Biochemist: The target is restriction endonuclease subunit S from Pseudomonadota: MIIPPTWMWRSVSELSAKVTDGVHKKPTYIDNGVPFLTVGNLTAGPGIDFSTTRFVSEDDHAEYCKRTYPERDDILVTKDGTLGVVRRIETDQPFSIFVSLALVKLVDKRQSPYVSLALASPHLQIQMKGVGTGLQHIHLTDLRKDLLPLPPLDEQAEIVRRVESLFAFADRLEARLQTAQSATERLTPALLAKAFRGELVPQDPNDEPASELLRRLQQDAPSSSTRRGRKSAA

The starting minibinder is: SELERIARDAERELREEHRLDISLEDFLRLVAGRPGSIAFVLEAQRPGVRLTDETLRQWGGPPSPAMQELVDYAERRARS

A model of the two together, with the target as the first chain:
């Protein structure tokens, strides 16, 4: 990959105060407490899903935090199961994490929006997961060595703003297309019913043939709604 | 048509607000494929972003069904 002359290559280790993982043993779960996250909580949707977490006690959470303390603007990376899913922590809600999740705690938290985008990029995903796939785990020693292109902080902020603006535009465009397609779909059943009834009554010579009407409506009918999230920003 | 209006508005926004020198088709493929790749493309191309066909083939993906209609329209228009 070619980077601009004002950018630098930096390892995850060089940018981080700490790169660690979560609890190495199955915790004691309780009915109410501090959320405990596993890979499923990162893969369930576009963000971190707290609705399906199990819970650990406040005391266990405090113990876990001695080594691994997730905070706002830290970055989570799945290193087991579904590999390389990247999520920036955007909440102050306390939680603990399982060993299948890596925690990247940056020295400068202002870099977290950019670094999370970079880690999610195809270039970094290839470094984490390798070419040709066969890797079943991402080791912390390898994650620490991953090289990312690092612009100056002001450029990082501009890149993040531009990327987020482009994804917001894409989301609005998708919604506008879906709205246009839904309006056409509401007309299609009524027009099809009229077309079929037209076969039972004499047709006006100026009326469009039913076959031609169906073809035109099918060409204009909206495609199915998207089920892929556009909000996959880290 | 409504599709023509949507395409025209989207092309204007890409050019005027986002200042990207790419076709609507290429943008839709890039957004669909690899969300993080846009960050590197913007910086690799410097101000006034330019995407190569090879980058789009490598990092792009299939548009959603809804957006595929817009892609098909944009392609037909470019040929006319």
């Amino acid at each position: 990959m070619i980077i601009p002359p004002t950018w630098m290559w930096r390892s995850v280790s060089e940018l981080s105060a700490k790169v660690t993982d979560g609890v190495h043993k199955k915790p004691t779960y309780i009915d109410n407490g501090v959320p405990f996250l596993t890979v499923g909580n990162l893969t369930a949707g576009p963000g971190i899903d707290f609705s399906t977490t199990r819970f650990v006690s406040e005391d266990d959470h405090a113990e876990y935090c001695k080594r691994t303390y997730p905070e706002r603007d830290d970055i989570l990376v799945t290193k087991d199961g579904t590999l390389g899913v990247v999520r920036r922590i955007e909440t102050d809600q306390p939680f603990s994490i399982f060993v299948s999740l890596a925690l990247v705690k940056l020295v400068d938290k202002r870099q977290s929006p950019y670094v999370s985008l970079a880690l999610a990029s195809p270039h970094l995903q290839i470094q984490m997961k390798g070419v040709g796939t066969g890797l079943q785990h991402i080791h912390l020693t390898d994650l620490r060595k991953d090289l990312l292109p690092l612009p100056p902080l002001d450029e990082q902020a501009e890149i993040v703003r531009r990327v987020e603006s482009l994804f917001a535009f894409a989301d609005r465009l998708e919604a506008r297309l879906q709205t246009a397609q839904s309006a056409t779909e509401r007309l299609t059943p009524a027009l099809l019913a009229k077309a079929f009834r037209g076969e039972l009554v004499p047709q006006d010579p100026n009326d469009e043939p039913a076959s031609e009407l169906l073809r035109r409506l099918q060409q204009d009918a909206p495609s199915s709604s998207t089920r892929r999230g556009r909000k996959s920003a880290a | 048509s409504e599709l023509e209006r949507i395409a025209r508005d989207a092309e204007r926004e890409l050019r005027e607000e986002h200042r990207l020198d790419i076709s609507l088709e290429d943008f839709l493929r890039l957004v669909a494929g690899r969300p993080g790749s846009i960050a590197f493309v913007l910086e690799a191309q410097r101000p006034g972003v330019r995407l190569t066909d090879e980058t789009l083939r490598q990092w792009g993906g299939p548009p959603s069904p809804a957006m595929q209609e817009l892609v098909d329209y944009a392609e037909r228009r470019a040929r006319s």

How does it sit?

Structural biologist: Mainly along the target's helical stretch from R162 to Q181, covering L166, F169, A170 and L173. Structures and outcomes here are all computed, with effects drawn from comparing predicted interfaces rather than from measurement. Each round mutates the binder in its best form so far, the reference.

Biochemist: Would I6V with W59H be preferred over the start?

Structural biologist: I6, in helix 1, touches target R176 and L177; W59, in helix 4, touches target P122 and H123. No, the reference is predicted to bind better. V6 keeps its partners, but H59 has no steady contact and the pose shifts. Either smaller side chain could be responsible.

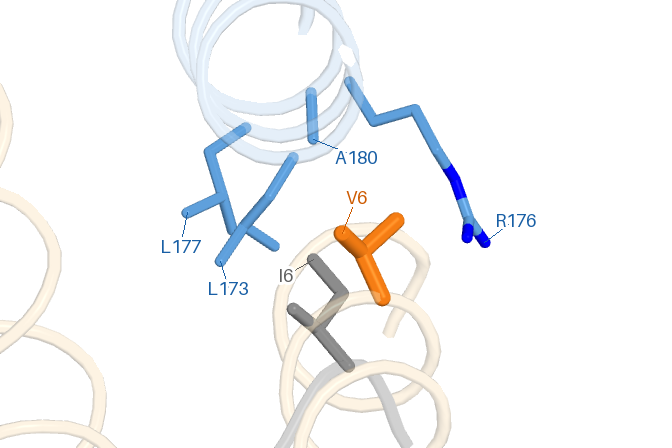
I6V near target R176 and L177, with the old side chain gray, the new orange and target residues blue. Here and below, any dashes link polar atoms that lie close in one sampled model; the text goes by what most predictions agree on, which may be fewer bonds.

Biochemist: Does E43I with W59I weaken the interaction?

Structural biologist: E43, in helix 3, has no steady partner; W59 meets target P122 and H123. No, the predicted interaction tightens, making this the reference. I43 reaches target M1, W7, Y114 and P149, while I59 retains P122. That hydrophobic patch plausibly suits isoleucine better than a carboxylate, though neither mutation is isolated.

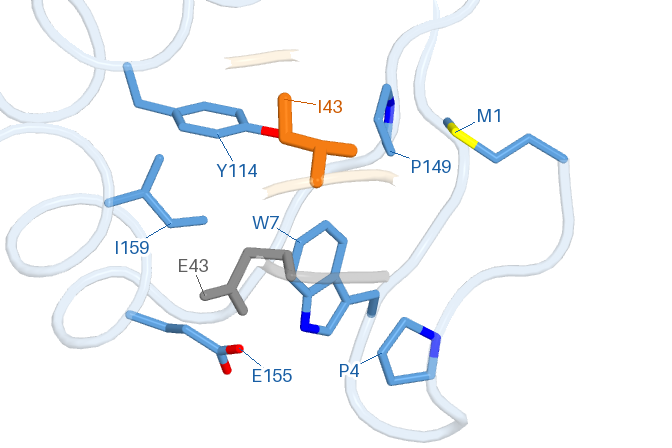
E43I with target M1, W7, Y114 and P149.

Biochemist: Does E13Y help or hurt?

Structural biologist: E13, in helix 1, lies against target F169 and forms a salt bridge with R172. Neither, by prediction, so the reference stays. Y13 keeps target F169 and hydrogen-bonds to S165, perhaps offsetting the lost bridge.

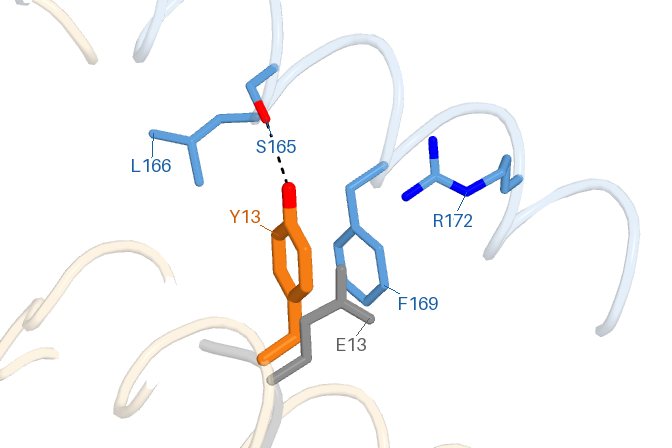
E13Y near target S165, F169 and R172, with the old binder overlaid on the new pose.

Biochemist: Does L24Y with I59L do anything to binding?

Structural biologist: L24, in helix 2, grazes target L173, and I59 rests on target P122. Yes, predicted binding weakens greatly. L59 still meets that proline, while Y24 has no steady target contact. Tyrosine might disturb the binder's own packing, but the contacts don't settle it.

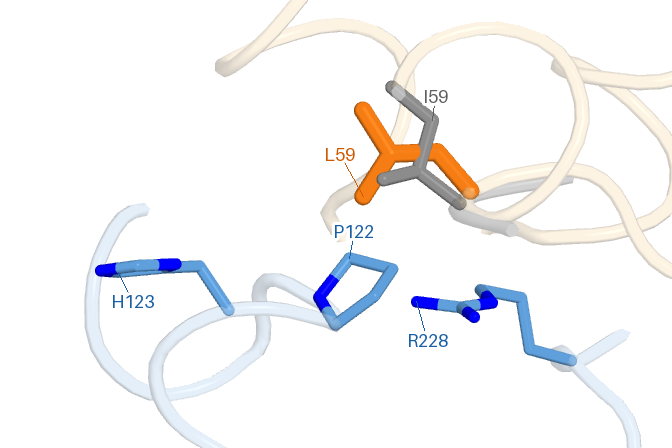
I59L near target P122 and H123, with the old binder overlaid on the new pose.

Biochemist: Would F40Q with M67F be preferred?

Structural biologist: F40, in helix 3, touches target P122 and H123; M67, in helix 5, touches target A170, L173 and E174. No, neither design is predicted to bind better, so the reference stays. Q40 adds a hydrogen bond to target H123's backbone, and F67 adds target L177. Binder S64 loses its bond to target E174, possibly cancelling those gains.

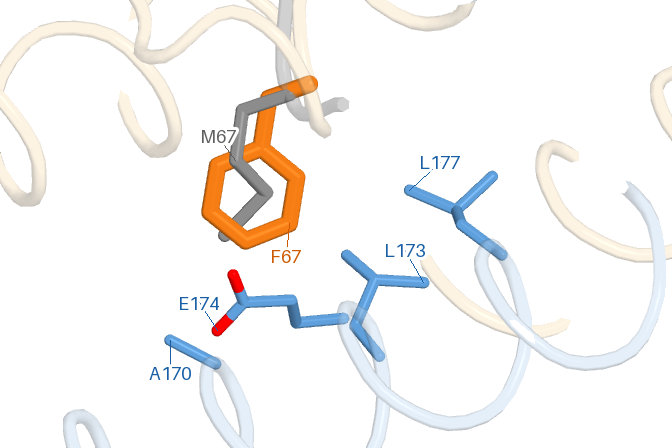
M67F with target A170, L173, E174 and L177.

Biochemist: Does I59F weaken the interaction?

Structural biologist: I59 sits against target P122. Yes, the modelled interaction weakens. F59 keeps that contact, but binder I43 loses target M1. The ring may fit less well than compact isoleucine.

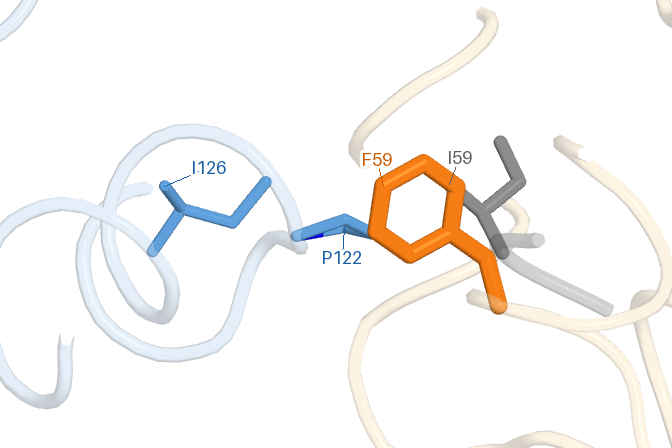
I59F with target P122 and I126.

Biochemist: Does L14P with L24V help or hurt?

Structural biologist: L14, in helix 1, contacts target F169, and L24 brushes target L173. It hurts predicted binding badly. No reliable placement emerges, so there are no contacts to interpret. Proline, lacking a backbone NH, may break the helix, though L24V could contribute.

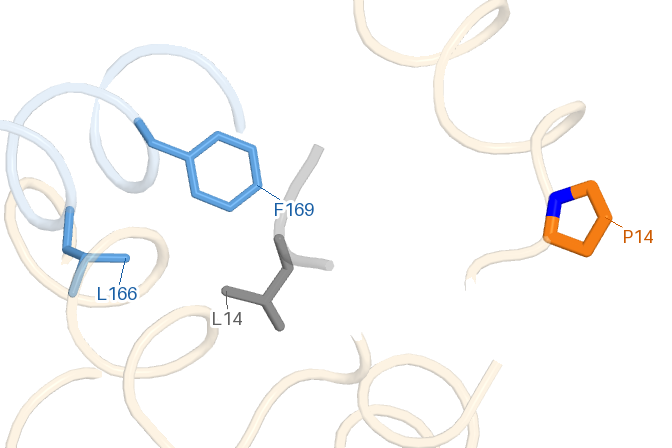
L14P near target L166 and F169, with the variant overlaid on the earlier pose.

Biochemist: Does P47A do anything at all?

Structural biologist: P47, in helix 3, has no steady target contact. Yes, it strengthens predicted binding and joins the reference. A47 meets target P4 and W7, and in the shifted pose binder I38 gains target F167. Removing proline probably lets the helix settle more comfortably.

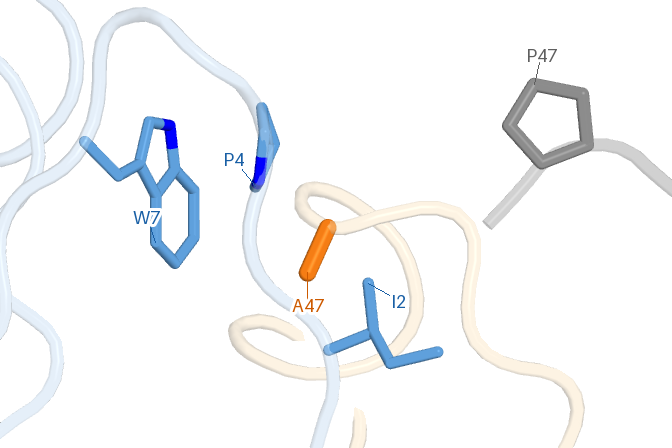
P47A near target I2, P4 and W7, with the old binder overlaid on the new pose.

Biochemist: Would I38R be preferred?

Structural biologist: I38, in helix 3, lies against target L166 and F167. No, the reference is predicted to bind far better. R38 only skims target V163 and F167, and binder R46 ends up near the like-charged target R162. A charge probably suits this nonpolar surface poorly.

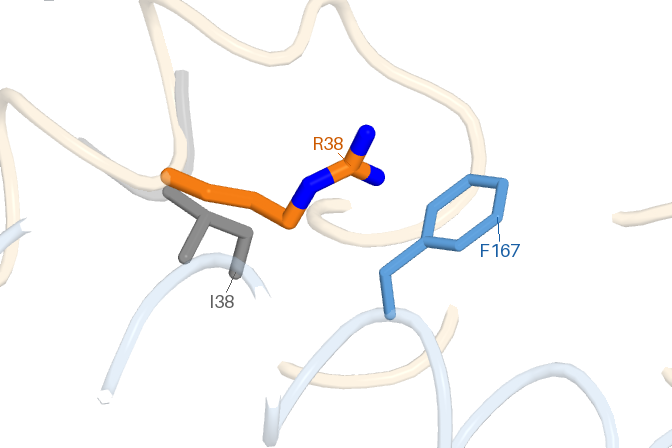
I38R near target F167, with the old binder overlaid on the new pose.

Biochemist: Does A10I with M67Y weaken the interaction?

Structural biologist: A10, in helix 1, touches target F169 and L173; M67 touches target A170, L173 and E174. Yes, it is predicted to. I10 keeps its partners, and Y67 trades target A170 for L177. Binder I6 and D9 both lose target R176, suggesting that added bulk displaces helix 1.

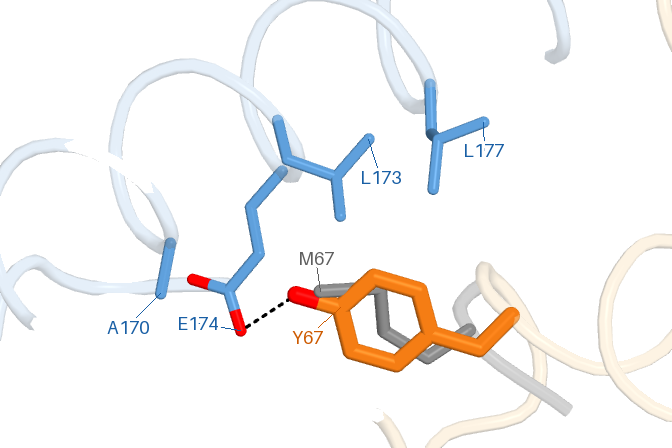
M67Y with target A170, L173, E174 and L177.

Biochemist: Does R5V with R46V help or hurt?

Structural biologist: R5, in helix 1, grazes target R176; R46, in helix 3, touches target W7 and I159 and pairs with E155. Neither, as modelled, so the reference stands. V5 remains marginal, and V46 keeps the nonpolar contacts without the salt bridge, which may therefore be dispensable.

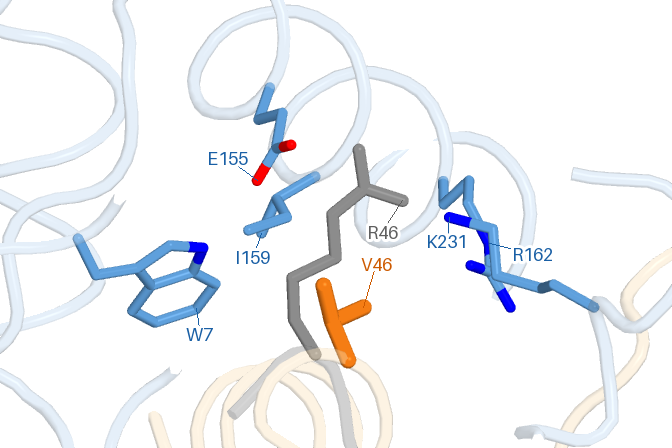
R46V near target W7, E155 and I159, with the old binder overlaid on the new pose.

Biochemist: Does L14K with A66M do anything to binding?

Structural biologist: L14 touches target F169; A66, in helix 5, has a backbone hydrogen bond with target Q181. Yes, computed binding weakens sharply. M66 reaches target L177, Q178 and Q181, but K14 scarcely meets target F169, and binder F27, V31 and L42 lose hydrophobic contacts. Lysine may unsettle that cluster, though its effect isn't isolated.

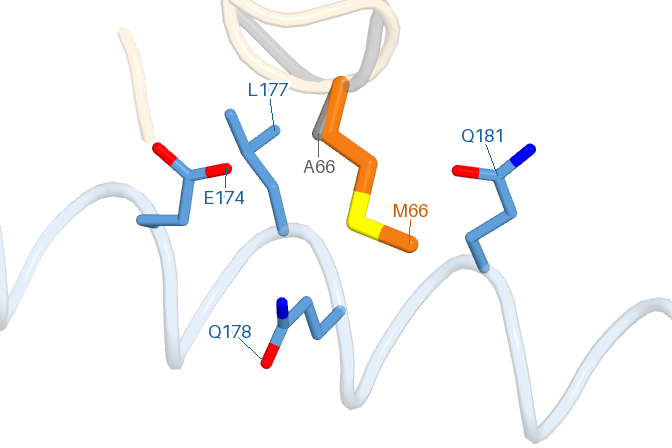
A66M with target L177, Q178 and Q181.

Biochemist: Would I59Q be preferred?

Structural biologist: I59 contacts target P122. No, the reference is expected to bind better. Q59 still touches it in a shifted pose, but a polar amide is probably a poorer match for proline's hydrocarbon ring.

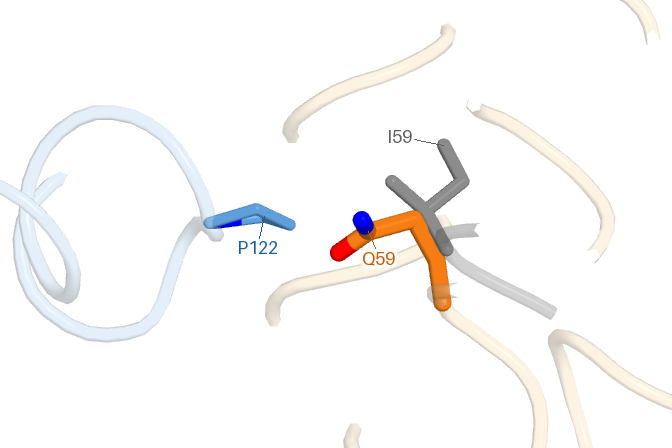
I59Q with target P122.

Biochemist: Does R34G with F40Q weaken the interaction?

Structural biologist: R34, in a loop, sits near target K129; F40 touches target S121, P122 and H123. No, the predicted interaction tightens, and both mutations join the reference. G34 brushes target F167, and Q40 hydrogen-bonds to target H123's backbone. Since F40Q was neutral alongside M67F, relief of charge repulsion may matter, but the credit can't be divided.

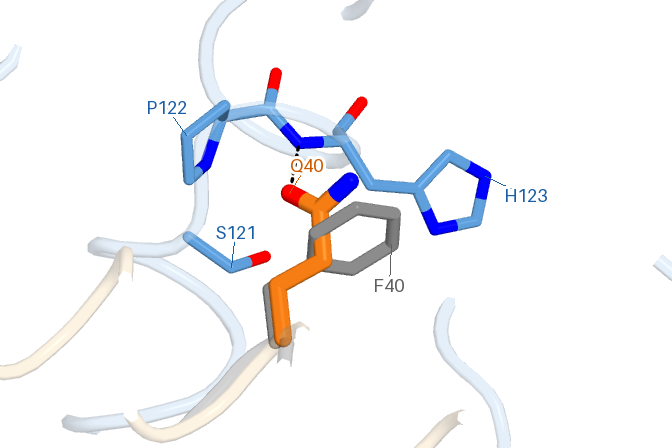
F40Q with target S121, P122 and H123.

Biochemist: Does V31L with A47W help or hurt?

Structural biologist: V31, in helix 2, meets target F167 and A170; A47 meets target P4 and W7. Neither, in the prediction, so they aren't kept. L31 holds the same partners, while W47 spreads onto target M1, I3, W9 and P149. Losses elsewhere, including binder E2's salt bridge to target R176, may offset that coverage.

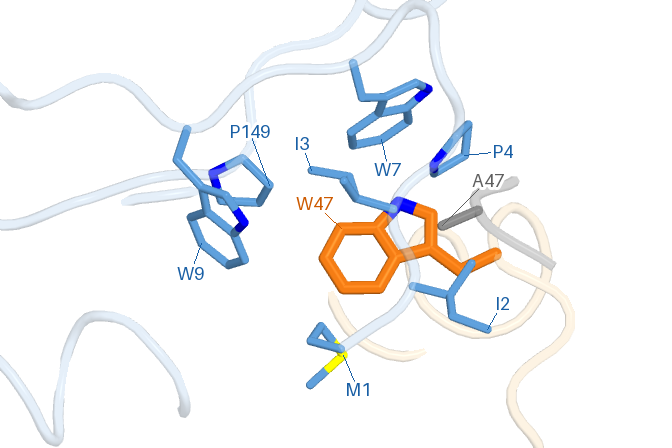
A47W with target M1, I3, P4, W7, W9 and P149.

Biochemist: Does G36V with E69L do anything?

Structural biologist: G36, in helix 3, lightly touches target L117, A120, S121 and P122; E69, in helix 5, hydrogen-bonds to target Q181. Yes, predicted binding becomes much weaker. V36 presses against target L117, A120 and S121, binder Q40 loses target H123, and L69 touches target Q181 without the bond. Crowding, lost hydrogen bonds or both could explain it.

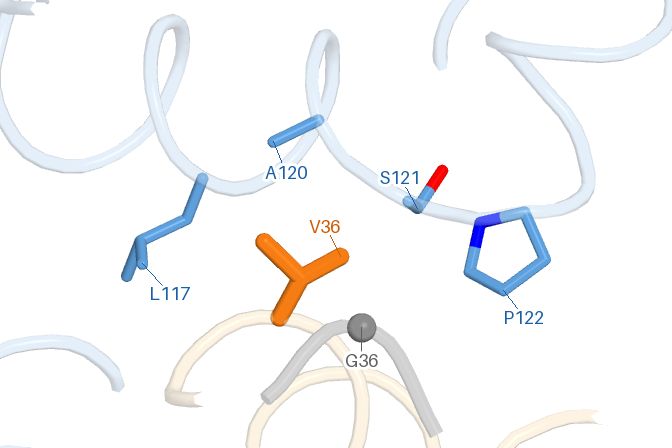
G36V with target L117, A120, S121 and P122.

Biochemist: Would E2Q with V31L be preferred?

Structural biologist: E2, in helix 1, pairs with target R176; V31 touches target F167 and A170. No, predicted binding is about equal, and the reference stays. Q2 exchanges the salt bridge for contact with target A180, and L31 keeps its partners, suggesting some tolerance at both sites.

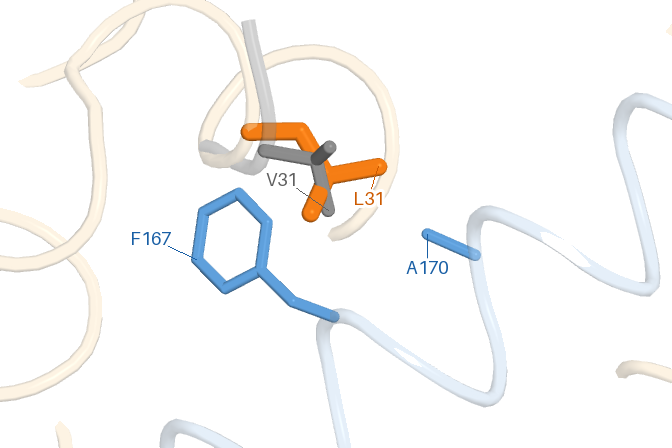
V31L with target F167 and A170.

Biochemist: Does L20W with S37I weaken the interaction?

Structural biologist: L20, in a loop, contacts target L166; S37, in helix 3, grazes target P122. No, the modelled interaction is essentially unaffected, so neither is kept. W20 retains its partner and I37 meets the proline more fully, perhaps balanced by binder E2 and Q45 losing polar contacts.

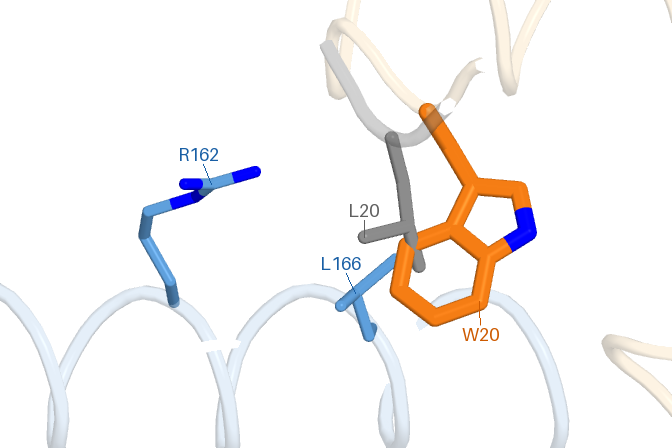
L20W with target R162 and L166.

Biochemist: Which design ranks best overall?

Structural biologist: The one carrying R34G, F40Q, E43I, P47A and W59I, predicted to bind far better than the start: SELERIARDAERELREEHRLDISLEDFLRLVAGGPGSIAQVLIAQRAGVRLTDETLRQIGGPPSPAMQELVDYAERRARS

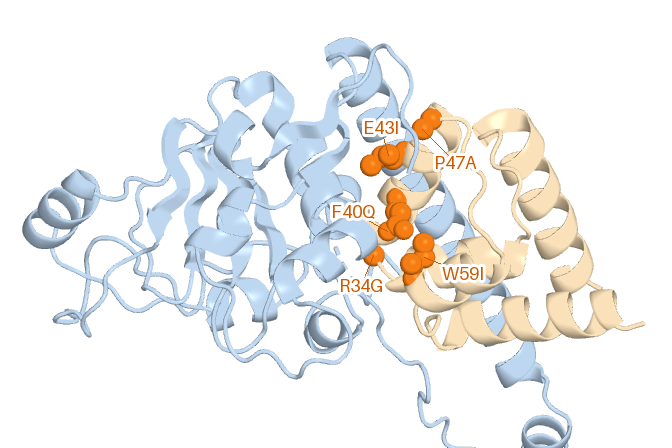
The final complex, with the target pale blue, the binder pale orange and side chains that differ from the start as orange spheres.

Biochemist: So what does this target want from a binder?

Structural biologist: The predictions favor a nonpolar face over target L166, F167, F169, A170 and L173, supplied by binder A10, L14, L20, F27, V31, I38 and M67. They also favor hydrophobic I43 and helix-friendly A47 near target W7, compact I59 on target P122, and Q40 bonding to target H123 together with an uncharged position 34. Salt bridges from binder positions 2, 13 and 46 appear individually replaceable.

They disfavor arginine at binder position 38, proline at 47, and phenylalanine or glutamine at 59. Less certainly, because the mutations come in pairs, they argue against proline or lysine at 14 and extra bulk at 10, 24 or 36. Touching more of the target does not by itself improve predicted binding.